The binder covers a surface of strands and loops on a fibronectin type III-like domain-containing protein from Enterococcus. This surface combines exposed backbone, aromatic rings and scattered charges, and the binder is a helical miniprotein.

Target sequence: MSYTTFSMSPISIKEKGKNCLKVTTTVSNKGSRDGYEVVQLYIGAQYGRYIRPTKDLVAYKKVFVKSGDSVTVSFELTNKDFKYYDEEFNEIIDDGAYWIMVGNDSSQALTNKEEIEVRINE

Starting binder sequence: SNAERIRKLAYKYYMSIVQGEVEEEDAEELLKEVKKLVDEKLYKEFKKATYDLLNYVKEKLEKGNFPKSERDKYAENLKKAVHAVMEYIREQEQ

At the outset, the binder's first and fourth helices meet target Y85 and F89, beside the acidic E87 and E88. The end of its first helix lies against target P53 to K55, while the loop around binder F66 and the start of its fourth helix follow the target strand from D56 to K62. Every structure and every effect on binding here is computed, not measured. Each mutant is compared with the parent sequence, the best design up to that point.

## Mutant 1: Y14W, K68R, R71M

The binder carrying Y14W, K68R and R71M ranks lower than the parent sequence. W14 still rests on target Y85 and F89, and R68 keeps the salt bridge to target D56. Uncharged M71, however, loses the arginine's salt bridge to D56 and its hydrogen bond to the target L57 backbone. That loss is the likeliest cause, although the mutations are not tested separately.

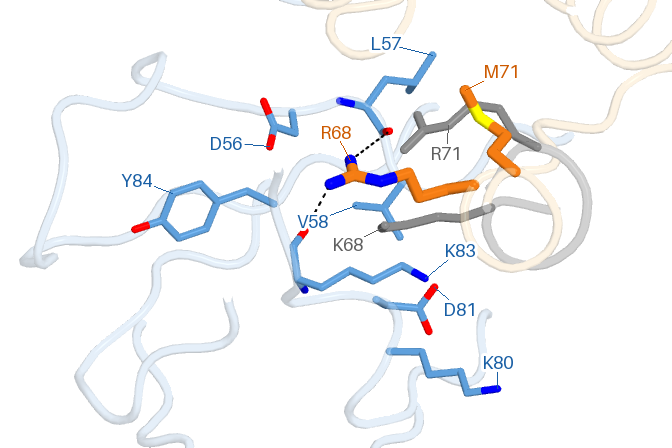
K68R and R71M near target D56, L57 and V58, with old side chains gray, new ones orange and target residues blue. Dashes in these pictures mark polar contacts in a single prediction; the text follows the consensus of the predictions, so the two can differ.

## Mutant 2: Q19P, E21K, G64N

Together, Q19P, E21K and G64N are predicted to diminish binding. Binder Q19 lies against target P53 and K55 and hydrogen-bonds to the T54 backbone, E21 pairs with target K55, and G64 bonds backbone to backbone with target K62. None of the replacements holds a steady contact, and the binder shifts position. Proline tends to disrupt helices and lysine reverses the charge at 21, so several causes are plausible.

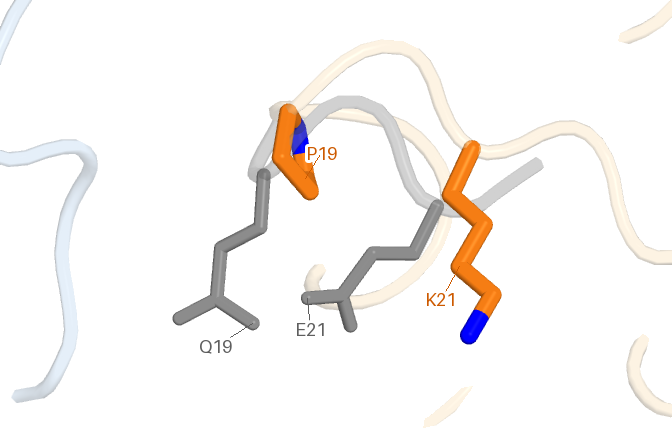
Q19P and E21K, with the old binder laid onto the new pose and no target residue close enough to be drawn.

## Mutant 3: F66I, K68Q, K79R

With F66I, K68Q and K79R, the design is less likely to bind, by the model. The binder's F66 ring lies across target L57, A59 and Y60, but isoleucine only grazes that strand and loses the backbone hydrogen bond to Y60. Neutral Q68 gives up the salt bridge to target D56, while R79 packs much as lysine does. The losses along the strand probably matter most.

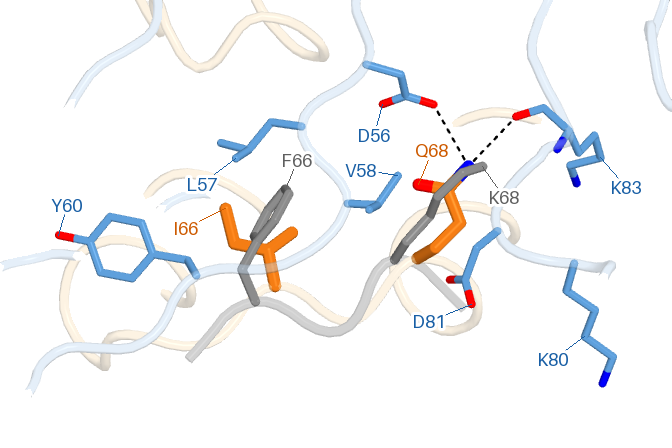
K68Q and F66I beside target D56, L57, V58, Y60 and D81.

## Mutant 4: R71H

R71H alone is expected to reduce affinity sharply, and the model finds no reliable placement for the binder. In the parent sequence, this fourth-helix arginine reaches both the carboxylate of target D56 and the backbone of L57. Histidine is shorter and mostly uncharged, so it presumably cannot do either job well. This single mutation marks R71 as an anchor.

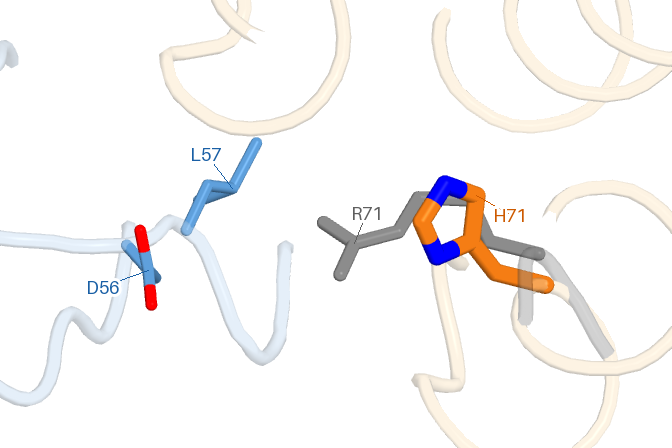
R71H with target D56 and L57.

## Mutant 5: R7D, R71I, E76R

The combination R7D, R71I and E76R ranks far lower, with a pose too uncertain to yield new contacts. Binder R7 normally pairs with target E88, and aspartate would bring negative charge to that acidic loop. Isoleucine cannot replace the polar bonds of R71, and E76R removes the glutamate that hydrogen-bonds to target Y85. Given mutant 4, losing R71 could be enough by itself.

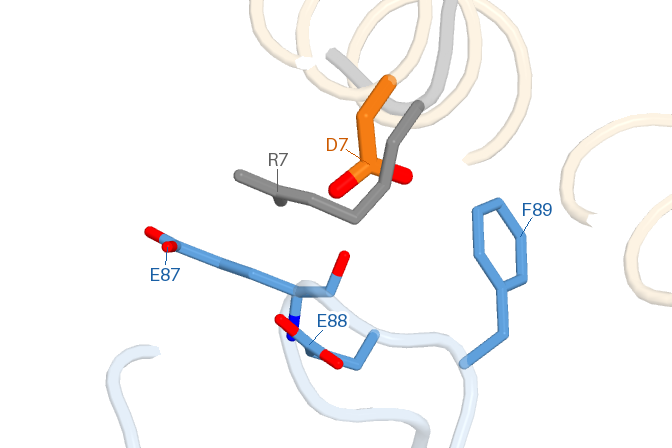
R7D with target E87, E88 and F89.

## Mutant 6: H83K

H83K leaves predicted binding essentially unchanged. The binder's histidine, on the fourth helix, only brushes target E88 and F89, and the lysine finds no lasting partner. A salt bridge between binder D72 and the target's own K83 also disappears, at no evident cost. The starting design remains the parent sequence.

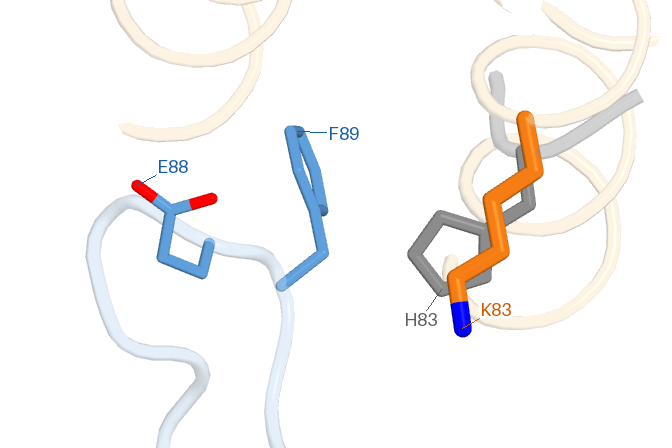
H83K near target E88 and F89.

## Mutant 7: L78F

The L78F mutant ranks about level with the parent sequence and is not kept. Binder L78 has no steady target contact, whereas phenylalanine reaches target F89. Meanwhile binder R7 leaves F89 and gains a salt bridge to target E87. An added aromatic contact does not necessarily improve an interface.

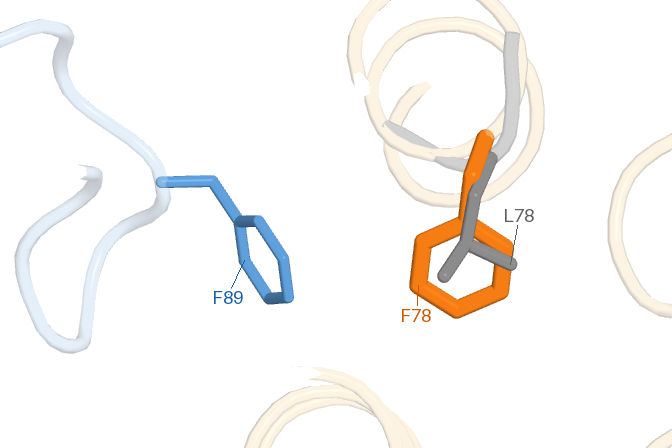
L78F beside target F89.

## Mutant 8: R7T, Y11F, E21P

R7T, Y11F and E21P are jointly expected to reduce affinity. T7 still touches target E88 but cannot form the salt bridge. F11 keeps its packing on target D86, E87 and F89 but, lacking a hydroxyl, loses the hydrogen bond to the Y85 backbone. P21 abandons target K55, and the pose shifts. Each mutation removes a polar interaction, and their shares cannot be separated.

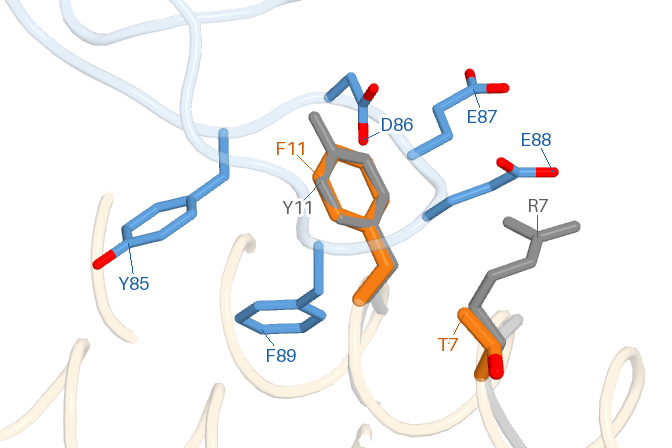
Y11F and R7T along target Y85 to F89, with the old binder laid onto the new pose.

## Mutant 9: F66Y, K79A, V82A

F66Y, K79A and V82A are together predicted to boost binding. Y66 retains the phenylalanine's contacts along the target strand and adds V58. On the fourth helix, A79 still meets target Y85 and F89, and A82 still meets F89. Smaller side chains may let this helix settle closer, since binder H83 now hydrogen-bonds to the target E88 backbone. No mutation can be credited alone, and all three enter the parent sequence.

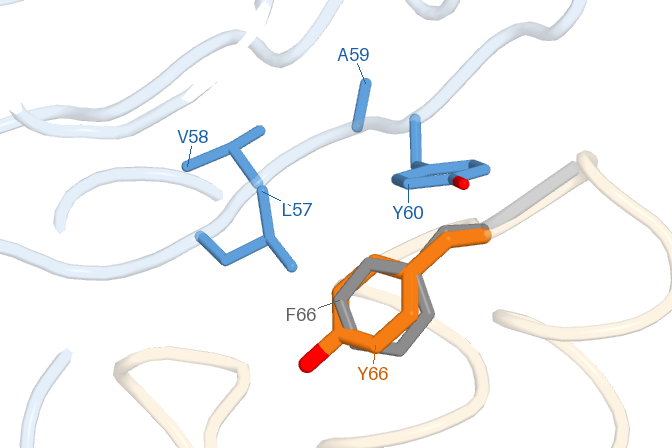
F66Y against target L57, V58, A59 and Y60.

## Mutant 10: A10V

A10V makes the design less likely to bind, by the model. Both alanine and valine at this first-helix position touch target F89, but with valine, binder Y14 and A82 lose that ring while M86 gains it. The branched side chain seems to crowd a site that fits best with a methyl group.

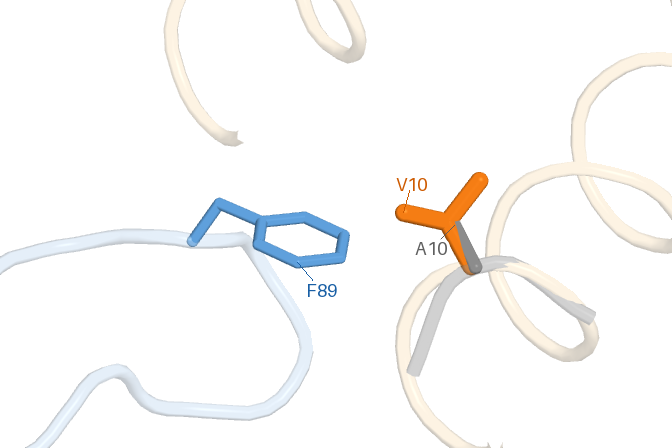
A10V beside target F89.

## Mutant 11: M15V

M15V has no appreciable effect on predicted affinity. Methionine and valine both rest on target P53 from the binder's first helix, and other contacts stay as they are. A modest nonpolar side chain appears sufficient here. The parent sequence retains M15.

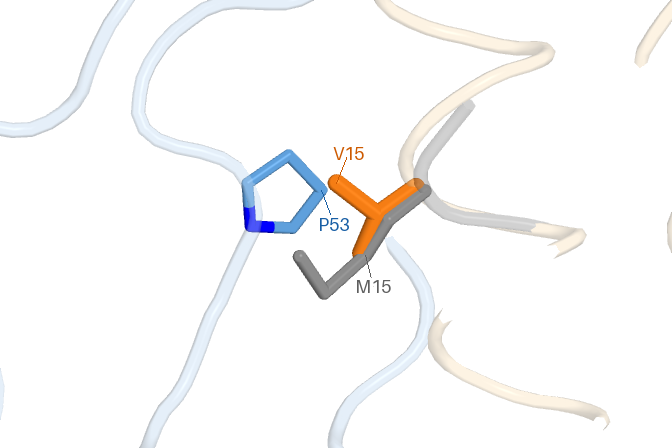
M15V beside target P53.

## Mutant 12: Y11E, Y14K, A79G

Y11E, Y14K and A79G are predicted to diminish binding greatly, and no trustworthy pose emerges. In the parent sequence, both binder tyrosines pack on target F89 and hydrogen-bond to the Y85 backbone, while A79 touches both target rings. Charged replacements and a glycine probably dismantle this aromatic cluster, and glycine may also weaken the fourth helix.

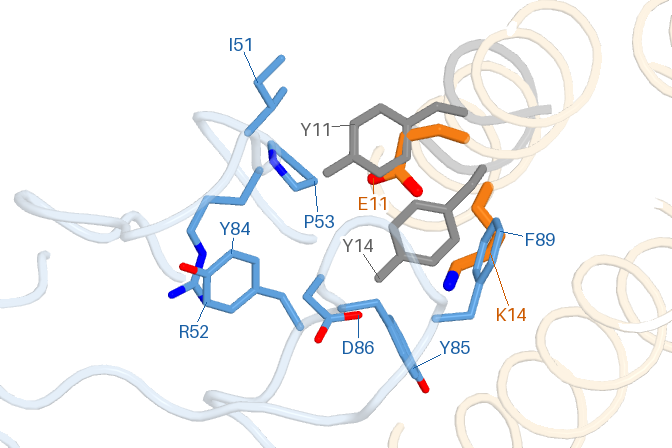
Y11E and Y14K near target R52, P53, Y85, D86 and F89.

## Mutant 13: G20S, Y66V, H83E

The mutant with G20S, Y66V and H83E ranks far lower. S20 picks up target Y42, but V66 makes only glancing contact with the strand that tyrosine covers and loses the backbone bond to target Y60. E83 loses the histidine's hydrogen bonds to the backbone of target E88 and F89, perhaps repelled by the acidic loop. As in mutant 3, a branched aliphatic residue at 66 fails to reproduce the ring's contacts.

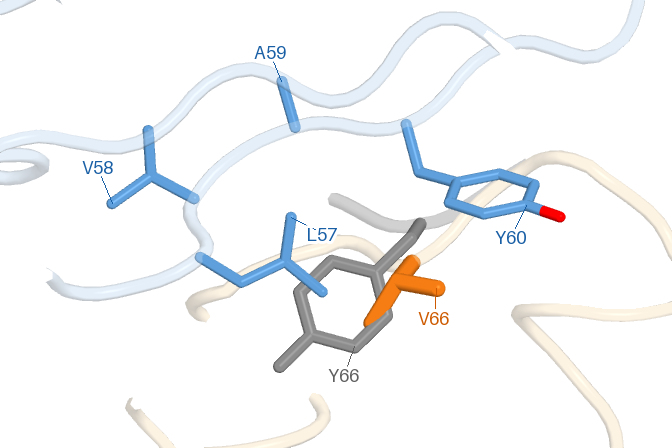
Y66V with target L57, V58, A59 and Y60.

## Mutant 14: K60S, L61M, H83K

K60S, L61M and H83K are expected to enhance affinity, and the parent sequence takes up all three. On the binder's third helix, neither residue at 60 holds a target contact, and M61 packs on target Y60 as leucine does. Binder K83 trades the histidine's backbone bonds for a hydrogen bond to target N90, and binder E62 gains a bond to target K62. Because H83K is neutral in mutant 6, any benefit from it probably depends on the other changes made since.

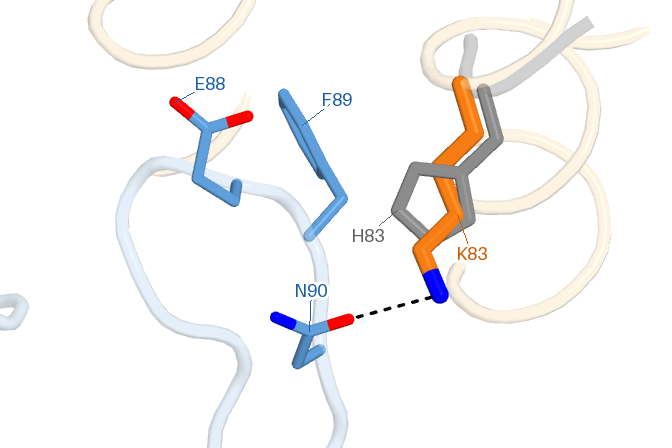
H83K beside target E88, F89 and N90.

## Mutant 15: P67L

With P67L, the design is more likely to bind, by the model, and the mutation is carried forward. Proline in this binder loop skims target V58, and leucine only skims V58 and A59, so direct packing explains little. The neighboring Y66, however, gains a hydrogen bond to the target L57 backbone. Releasing proline's constraint may let the loop fit the strand better.

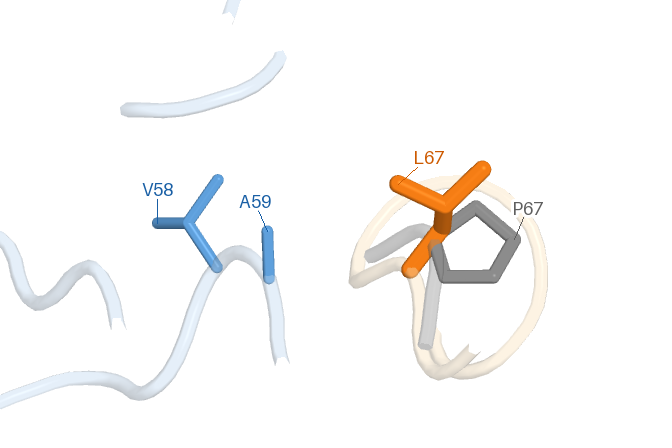
P67L near target V58 and A59.

## Mutant 16: K68W, A75Y, E76L

A large drop in affinity is expected from K68W, A75Y and E76L. Binder K68 forms a salt bridge to target D56 and hydrogen bonds to the backbone of target V58, D81 and K83. Tryptophan still packs on V58 and D81 and bonds to D81, but loses the rest, and binder N65 and Y66 also lose bonds to the strand. Positions 75 and 76 remain at the margin of target Y85, which makes K68W the main suspect.

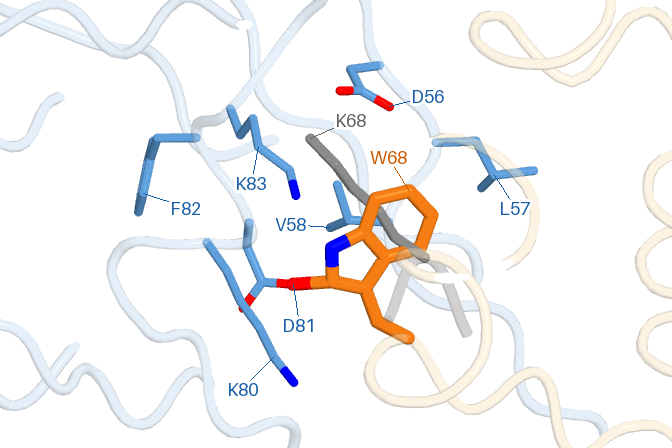
K68W among target D56, V58, D81 and K83.

## Mutant 17: M61L, Y66H, A79K

The set M61L, Y66H and A79K ranks lower than the parent sequence. Binder M61 now reaches target L57 as well as Y60, whereas leucine touches only Y60. The smaller H66 ring loses target V58, A59 and the hydrogen bond to L57. K79 keeps target Y85 and F89, but binder A82 loses F89. Thinner packing at both patches may explain the result.

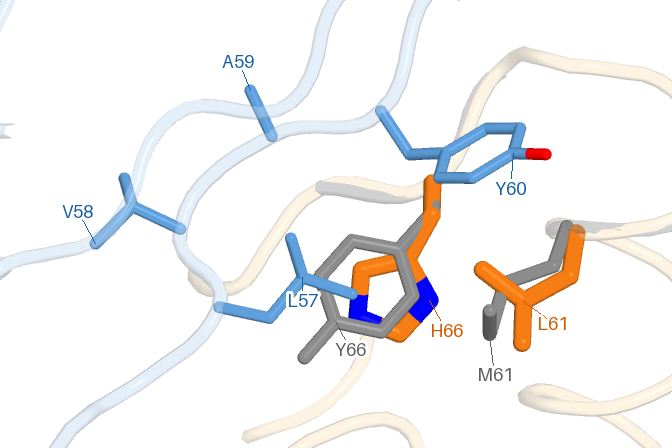
Y66H and M61L along target L57 to Y60.

## Mutant 18: Y14I, E21A, N65V

Y14I, E21A and N65V are predicted to diminish binding severely. I14 retains target F89 but loses both packing and hydrogen bonding with Y85, and binder Y11 loses its bond there too. A21 cannot pair with target K55, and V65 loses the backbone bond to target Y60. The damage spans the interface and cannot be assigned to one mutation.

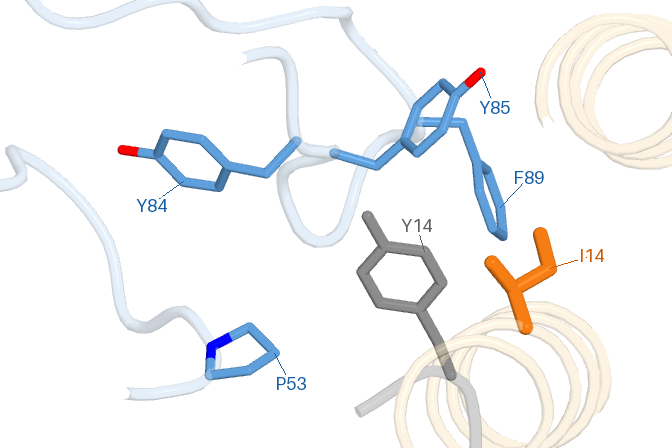
Y14I near target P53, Y84, Y85 and F89.

## What the target asks of a binder

The best design overall is mutant 15, which carries K60S, L61M, F66Y, P67L, K79A, V82A and H83K. It ranks far higher than the start, and its interface is predicted with confidence.

Final binder sequence: SNAERIRKLAYKYYMSIVQGEVEEEDAEELLKEVKKLVDEKLYKEFKKATYDLLNYVKESMEKGNYLKSERDKYAENLAKAAKAVMEYIREQEQ

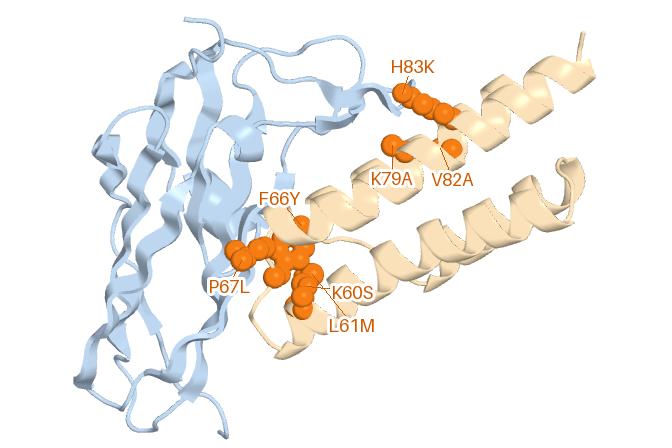
The whole final complex, with the target pale blue, the binder pale orange and side chains that differ from the start as orange spheres.

Along the target strand from D56 to K62, the predictions favor backbone hydrogen bonds from the binder loop and a large aromatic ring at binder 66, with tyrosine in the best design. Leucine is preferred to proline at 67. Target D56 calls for long, positive side chains, R71 and K68, with the clearest evidence for R71.

Around target Y85 and F89, the predictions favor binder tyrosines at 11 and 14, which combine packing with hydrogen bonds, and a small alanine at 10. Alanines at 79 and 82 and lysine at 83 also fit, though their support comes only from combined mutations. At the edges, binder R7 complements target E87 and E88, binder E21 complements target K55, and either methionine or valine at 15 covers target P53.

The predictions argue against replacing R71 with a shorter or neutral residue and against extra bulk at 10. Less directly, they discourage branched aliphatic residues at 14 or 66, loss of the positive charge at 68, and acidic residues facing target E87 and E88.